The target is a bacterial DUF3303 family protein.

Target sequence: MRFLMHISLPVQKFNEAVRDGTAGQKMNRILDDARPEAAYFCAKDGKRGGYLVVNLTDASEMPRYAEPWFLHFDATVEFMPAMTPQDLQRAGLDQIAQRWA

Starting nanobody, numbered sequentially along the chain: QVQLVESGGGSVQAGGSLRLSCVASGDTSNIFVMGWFRQAPGKEREGVAALVIESGRTYYADSVKGRFTVSLDNAKNTVYLQMNSLKPEDTALYYCAALEWYAGNYLIPEDYDYWGQGTQVTVSA

This is the structural model for those sequences.
């Protein structure tokens, strides 16, 4: 199952990692371990962060993807189930709508 | 700044073996991946192999899988490319390269930050 991960990095904690020169190494290790389908870094609400697309088959896999961000950066991490256009097509939206008409 | 120096190139008959070496020097603390690339005459530079320094994870182009092995000697800041079962189509100028950041594909030459001058490998029929 595909998930969109939203990662938000506390400004102070990330500043500490930049200043001591460890931010890049920490991020490289996390990304290389996770091997996300896609990764985009952006600022949101004035905080550094990003979005990763990952594939999980079981809820017990969530700590593998989240804990590195928690432990290295005290980040907040949100998981959102995500659909491709093909997934949405397979959901049978027209049939669902008829049932609730 | 990082300097990369390749060695170990030469001429060999088809079916033979060579081992390339790449010594990294300078400020190597930020190197995340070491890669091997090659360029045959009249062709574009292509990825051959890559190794992630901390994890030891390796990646290979399909054309060399099972024949080439990339390895690292951390104590000497040296990465190796062991090339076995060489073919004439392996004839190329081989480059060592270093990458400081995660990439989805480590065999893309345009992503690499530092490059060596290259060492020639010639495989005769």

All structures and binding outcomes here are computed predictions, with no measurements behind them.

## Variant 1: E54→Y

The mutation E54→Y in CDR2 makes the modelled interaction stronger. The glutamate forms a salt bridge with R29 on a target helix, and tyrosine gives this up while still resting against the arginine. Binder F32 also gains packing with target R29, and binder Y106 with target D32. The added packing may outweigh the lost charge pair. This variant becomes the parent sequence.

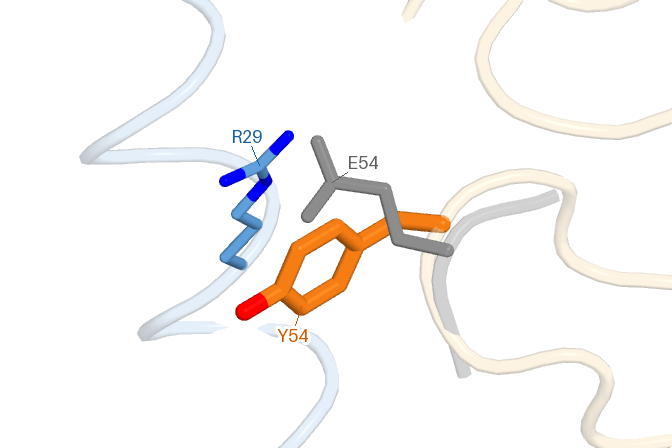
E54→Y beside target R29, with the old side chain gray, the new one orange and the target's residues blue. In every panel, a dashed line is a polar contact in that particular model; only those that persist from model to model count as bonds in the text.

## Variant 2: Y102→R

With Y102→R in CDR3, the nanobody is far less likely to bind, by the model. The tyrosine lies against target L31 and D32, and its backbone hydrogen-bonds to target N28. The variant has no reliable pose, but a flexible, charged side chain is plausibly a poor substitute for a ring beside leucine. The parent sequence stays.

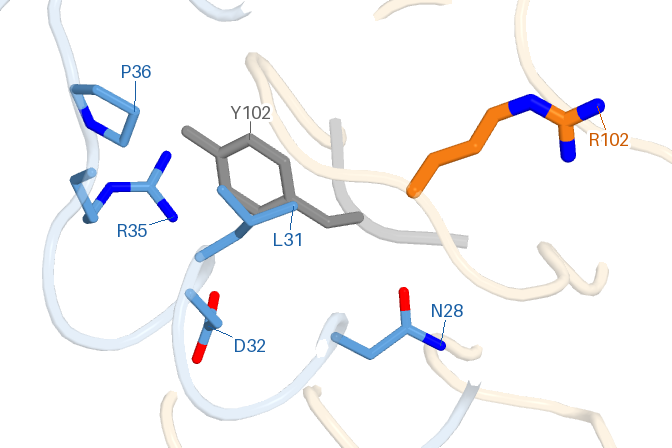
Y102→R laid onto the parent's pose, with target N28, L31, D32, R35 and P36.

## Variant 3: F32→I + Y102→L + Y106→R

Combining F32→I + Y102→L + Y106→R weakens the modelled interaction greatly. In the parent, F32 of CDR1 covers target N28, R29 and D32, while both CDR3 tyrosines also touch that aspartate. Removing these rings leaves no dependable placement, and the loss cannot be assigned to any one mutation. None is kept.

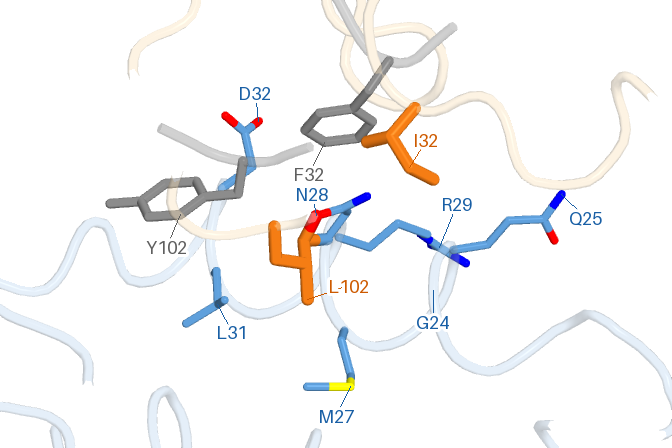
Y102→L and F32→I near target N28, R29, L31 and D32.

## Variant 4: F32→L + W101→T + G104→Q

By the model, F32→L + W101→T + G104→Q makes binding more likely. Leucine preserves the packing against target N28, R29 and D32. In CDR3, threonine only grazes target N28, where tryptophan rested. Glutamine retains glycine's backbone hydrogen bond to R35 in a target loop and adds one to the backbone of neighbouring P36.

Other contacts shift too. The backbone of binder S29 bonds to target Q25, and binder Y54 gains packing and a hydrogen bond with target D32. Binder V52 loses its packing against that aspartate, binder R57 its bond to the aspartate's backbone, and binder Y59 its bond to target R35. No single mutation can be credited, and all three enter the parent sequence.

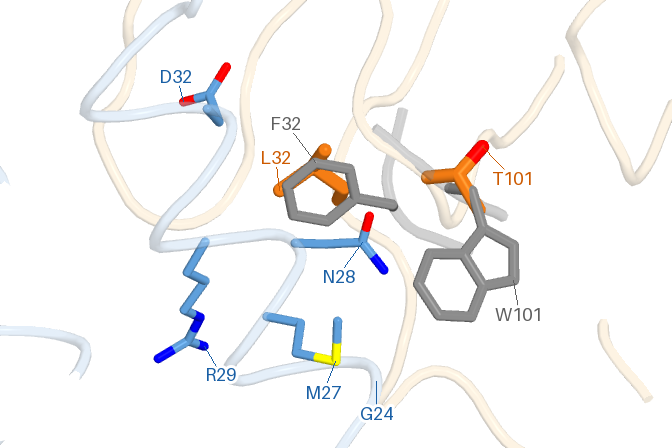
F32→L and W101→T with target G24, M27, N28, R29 and D32.

## Variant 5: Y102→F

The modelled interaction gets stronger with Y102→F. Phenylalanine keeps the backbone bond to target N28 and the ring's packing, which now spans target L31, D32, R35 and P36. Only the hydrogen bond to the P36 backbone disappears. The hydroxyl may cost more to strip of water than that bond repays. F102 is carried forward.

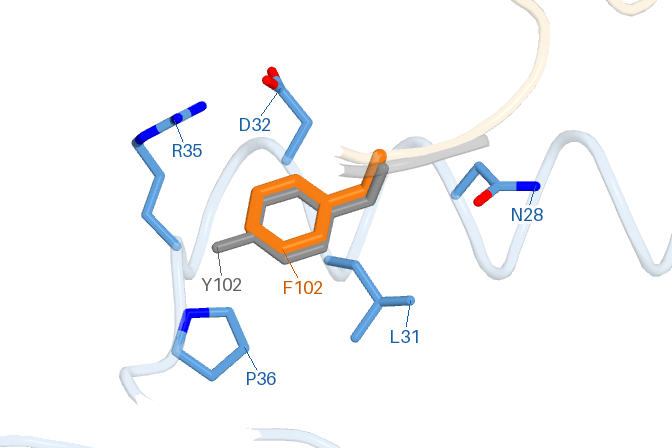
Y102→F among target N28, L31, D32, R35 and P36.

## Variant 6: Y106→V

Y106→V in CDR3 leaves the design much less likely to bind in the model. Tyrosine both leans on target D32 and hydrogen-bonds to it. Valine is shorter and has no side-chain donor, which may explain why no convincing pose emerges. The parent sequence keeps Y106.

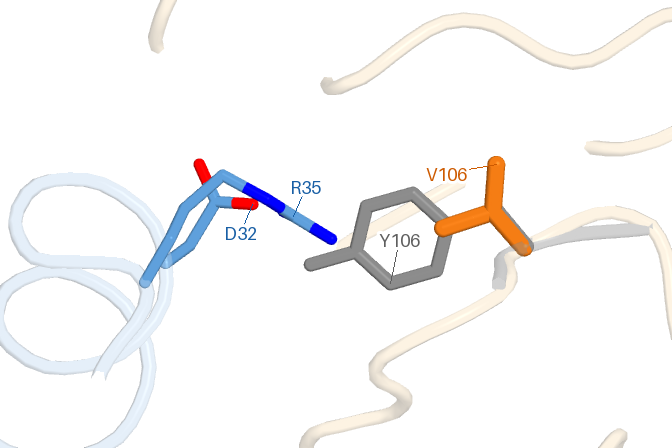
Y106→V superimposed on the parent's pose, beside target D32 and R35.

## Variant 7: Y54→E

The reversion Y54→E gives a weaker modelled interaction. In the parent, tyrosine packs against target R29 and D32 and hydrogen-bonds to D32 and to the backbone of target R29 and D33. Glutamate restores the salt bridge but contacts only R29, apparently too little in exchange. Tyrosine stays.

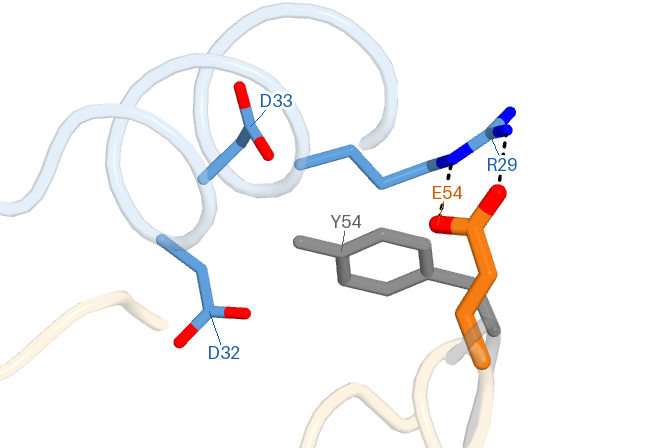
Y54→E with target R29, D32 and D33.

## Variant 8: Q104→D

After Q104→D, the modelled interaction is far weaker. Glutamine holds the target loop through a backbone bond to R35 and a bond to the backbone of P36. The variant cannot be placed with confidence. Aspartate's side chain cannot donate a hydrogen bond, and its charge may be unwelcome near target E37. The mutation is dropped.

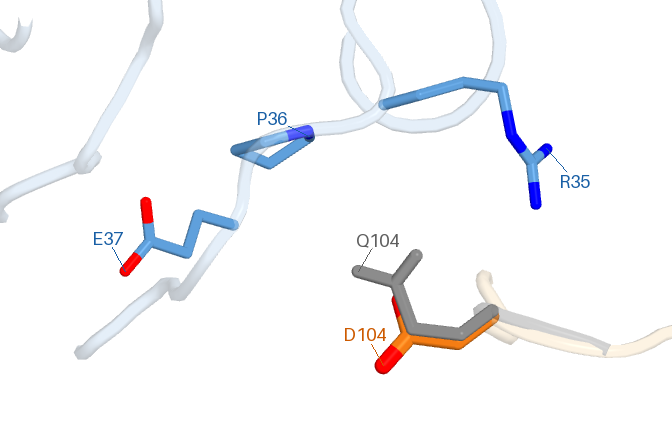
Q104→D laid onto the parent's pose, near target R35, P36 and E37.

## Variant 9: R57→W

The model makes binding far less likely with R57→W in CDR2. Arginine forms a salt bridge with target D32, although it also sits near the like charge of target R35. Tryptophan would remove that repulsion, yet it yields no trustworthy pose, perhaps because of the lost salt bridge or the ring's bulk. R57 remains.

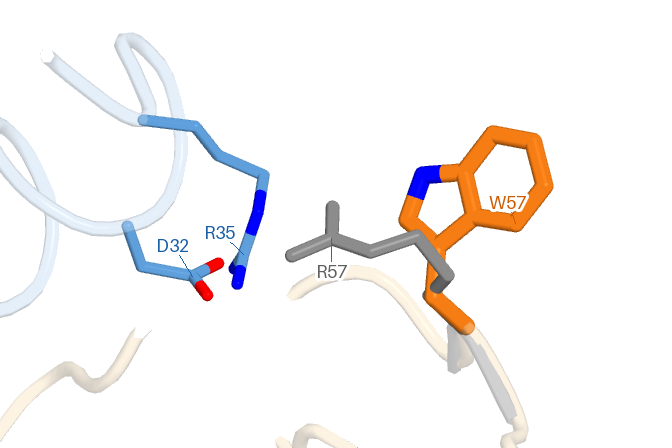
R57→W overlaid on the parent's pose, with target D32 and R35.

## Variant 10: Y106→G

Y106→G sharply weakens the modelled interaction. Glycine has no side chain to cover target D32 or bond to it, and the binding position becomes uncertain. Together with the valine result, this suggests a need for tyrosine's ring, its hydroxyl or both. The parent sequence is unchanged.

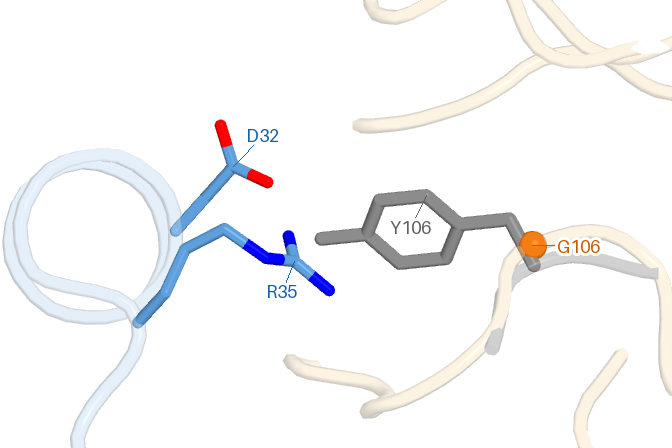
Y106→G placed on the parent's pose, next to target D32 and R35.

## Variant 11: V52→N

With V52→N in CDR2, predicted binding becomes much less likely. Valine only brushes target D32, whereas asparagine hydrogen-bonds to it. However, binder Y54 loses its own bond and packing with that aspartate, along with its bond to the backbone of target R29. The new bond seems to come at the expense of a more valuable neighbour, so valine is retained.

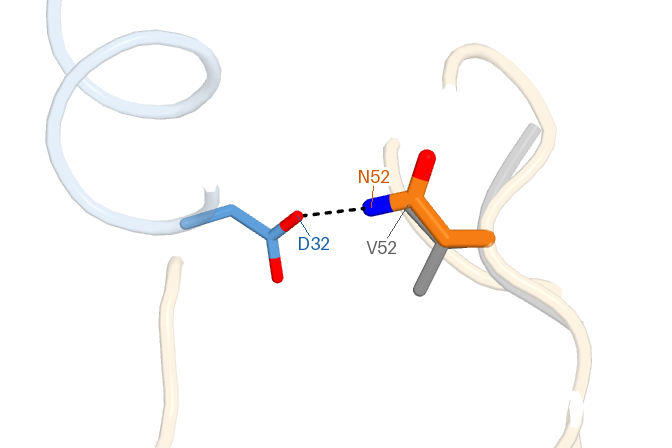
V52→N beside target D32.

## Variant 12: F102→L

F102→L produces a much weaker modelled interaction. The phenyl ring reaches from target L31 and D32 in the helix to R35 and P36 in the loop. Leucine is also nonpolar but gives no reliable pose, suggesting that a broad, flat shape matters as well as hydrophobicity. F102 stays.

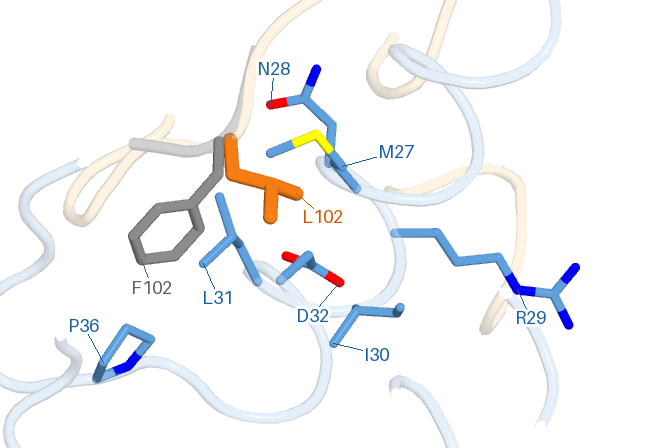
F102→L laid onto the parent's pose, with target residues including N28, L31, D32 and P36.

## Variant 13: Y54→A

The Y54→A variant is less likely to bind, by the model. Alanine still touches target R29 but loses tyrosine's hydrogen bonds and its packing against target D32. As with glutamate, contact with R29 alone appears to be worth less than the tyrosine's wider reach. The mutation is not kept.

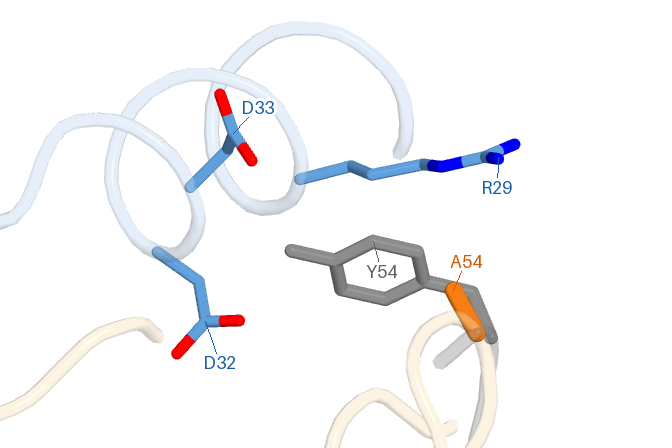
Y54→A with target R29, D32 and D33.

## Variant 14: N30→Y + R57→I + Y106→G

Together, N30→Y + R57→I + Y106→G make the modelled interaction far weaker. N30 in CDR1 only skims target G21 and Q25, while binder R57 and Y106 both engage target D32. No credible pose results. Since Y106→G causes a large loss by itself, this variant says little about the other two mutations. The parent sequence stands.

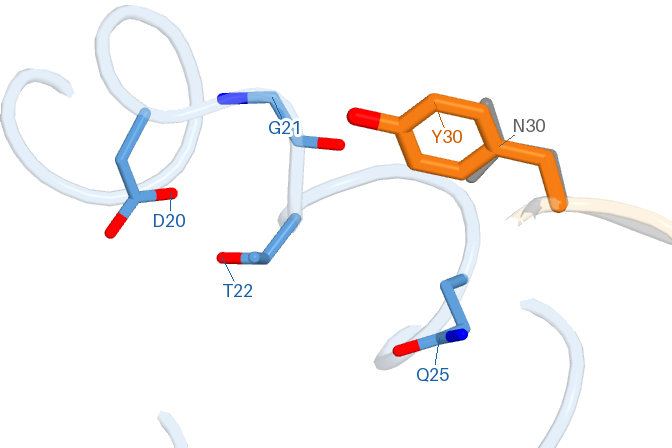
N30→Y overlaid on the parent's pose, near target D20, G21, T22 and Q25.

## Variant 15: L32→M

In CDR1, L32→M weakens the modelled interaction. Methionine maintains contact with target N28 and D32 but no longer meets target R29. Branched leucine may fit this helix surface better than a flexible, unbranched chain does, and it stays in the parent sequence.

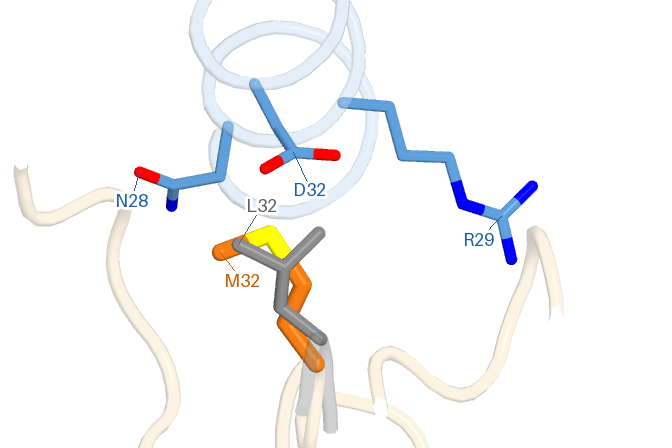
L32→M against target N28, R29 and D32.

## Variant 16: Y54→E + T101→W + F102→Y

Restoring three starting residues through Y54→E + T101→W + F102→Y makes binding far less likely in the model. Glutamate keeps only the packing with target R29, this time without a salt bridge. Tryptophan rests against target N28, as threonine now does in the parent, and tyrosine repeats the contacts of binder F102. The direction agrees with the single mutations at positions 54 and 102, but the share of position 101 is unknown. None is carried forward.

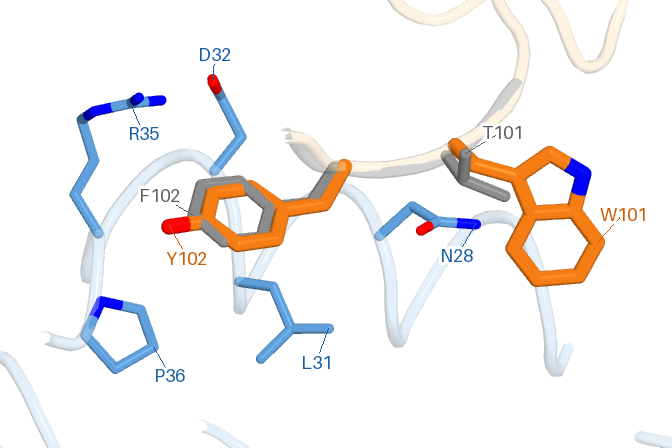
F102→Y and T101→W with target N28, L31, D32, R35 and P36.

## Variant 17: L32→Y

The modelled interaction gets much weaker with L32→Y. Tyrosine adds hydrogen bonds to target D32 and the backbone of target N28, but loses leucine's packing with target R29. Binder S29 also loses its bond to target Q25, and binder Y54 its bonds to target R29 and D32. As in variant 11, a new partner for the aspartate seems to disrupt the existing network. Leucine is kept.

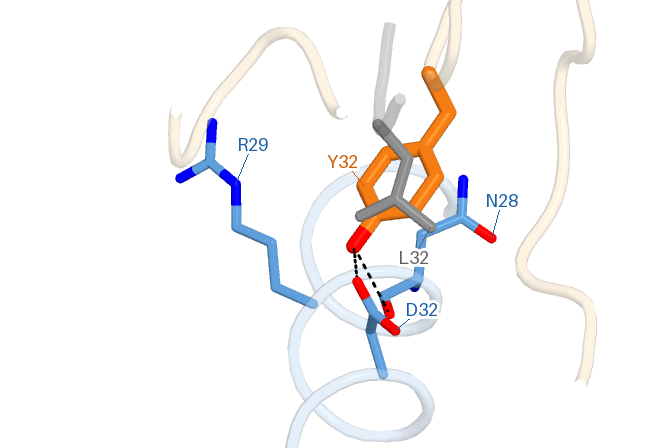
L32→Y beside target N28, R29 and D32.

## What this target wants from a binder

The best design is variant 5, which carries F32→L + E54→Y + W101→T + Y102→F + G104→Q. Its interface is confidently predicted, and by the model it is far more likely to bind than the starting nanobody.

Final sequence: QVQLVESGGGSVQAGGSLRLSCVASGDTSNILVMGWFRQAPGKEREGVAALVIYSGRTYYADSVKGRFTVSLDNAKNTVYLQMNSLKPEDTALYYCAALETFAQNYLIPEDYDYWGQGTQVTVSA

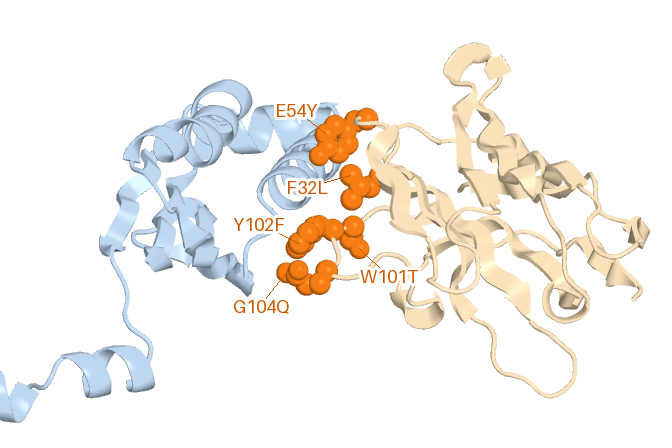
The final complex, with the target pale blue, the binder pale orange and side chains that differ from the start as orange spheres.

The predictions favor a binder that surrounds target D32 and reaches into the adjoining loop. Tyrosines at binder positions 54 and 106 supply packing and hydrogen bonds to that aspartate, and arginine at 57 supplies the opposite charge. Phenylalanine at 102 spans helix and loop, while leucine at 32 covers target N28, R29 and D32. The binder's backbone adds bonds from S29 to target Q25, from E100 and F102 to target N28, and from A103 and Q104 to target R35. Neutral glutamine at 104 also reaches the backbone of target P36.

The predictions disfavor small side chains at binder positions 54 and 106, acidic ones at 54 and 104, leucine or arginine at 102, tryptophan at 57 and methionine at 32. They also argue against adding hydrogen bonds to target D32 from binder positions 32 or 52 when these cost binder Y54 its contacts.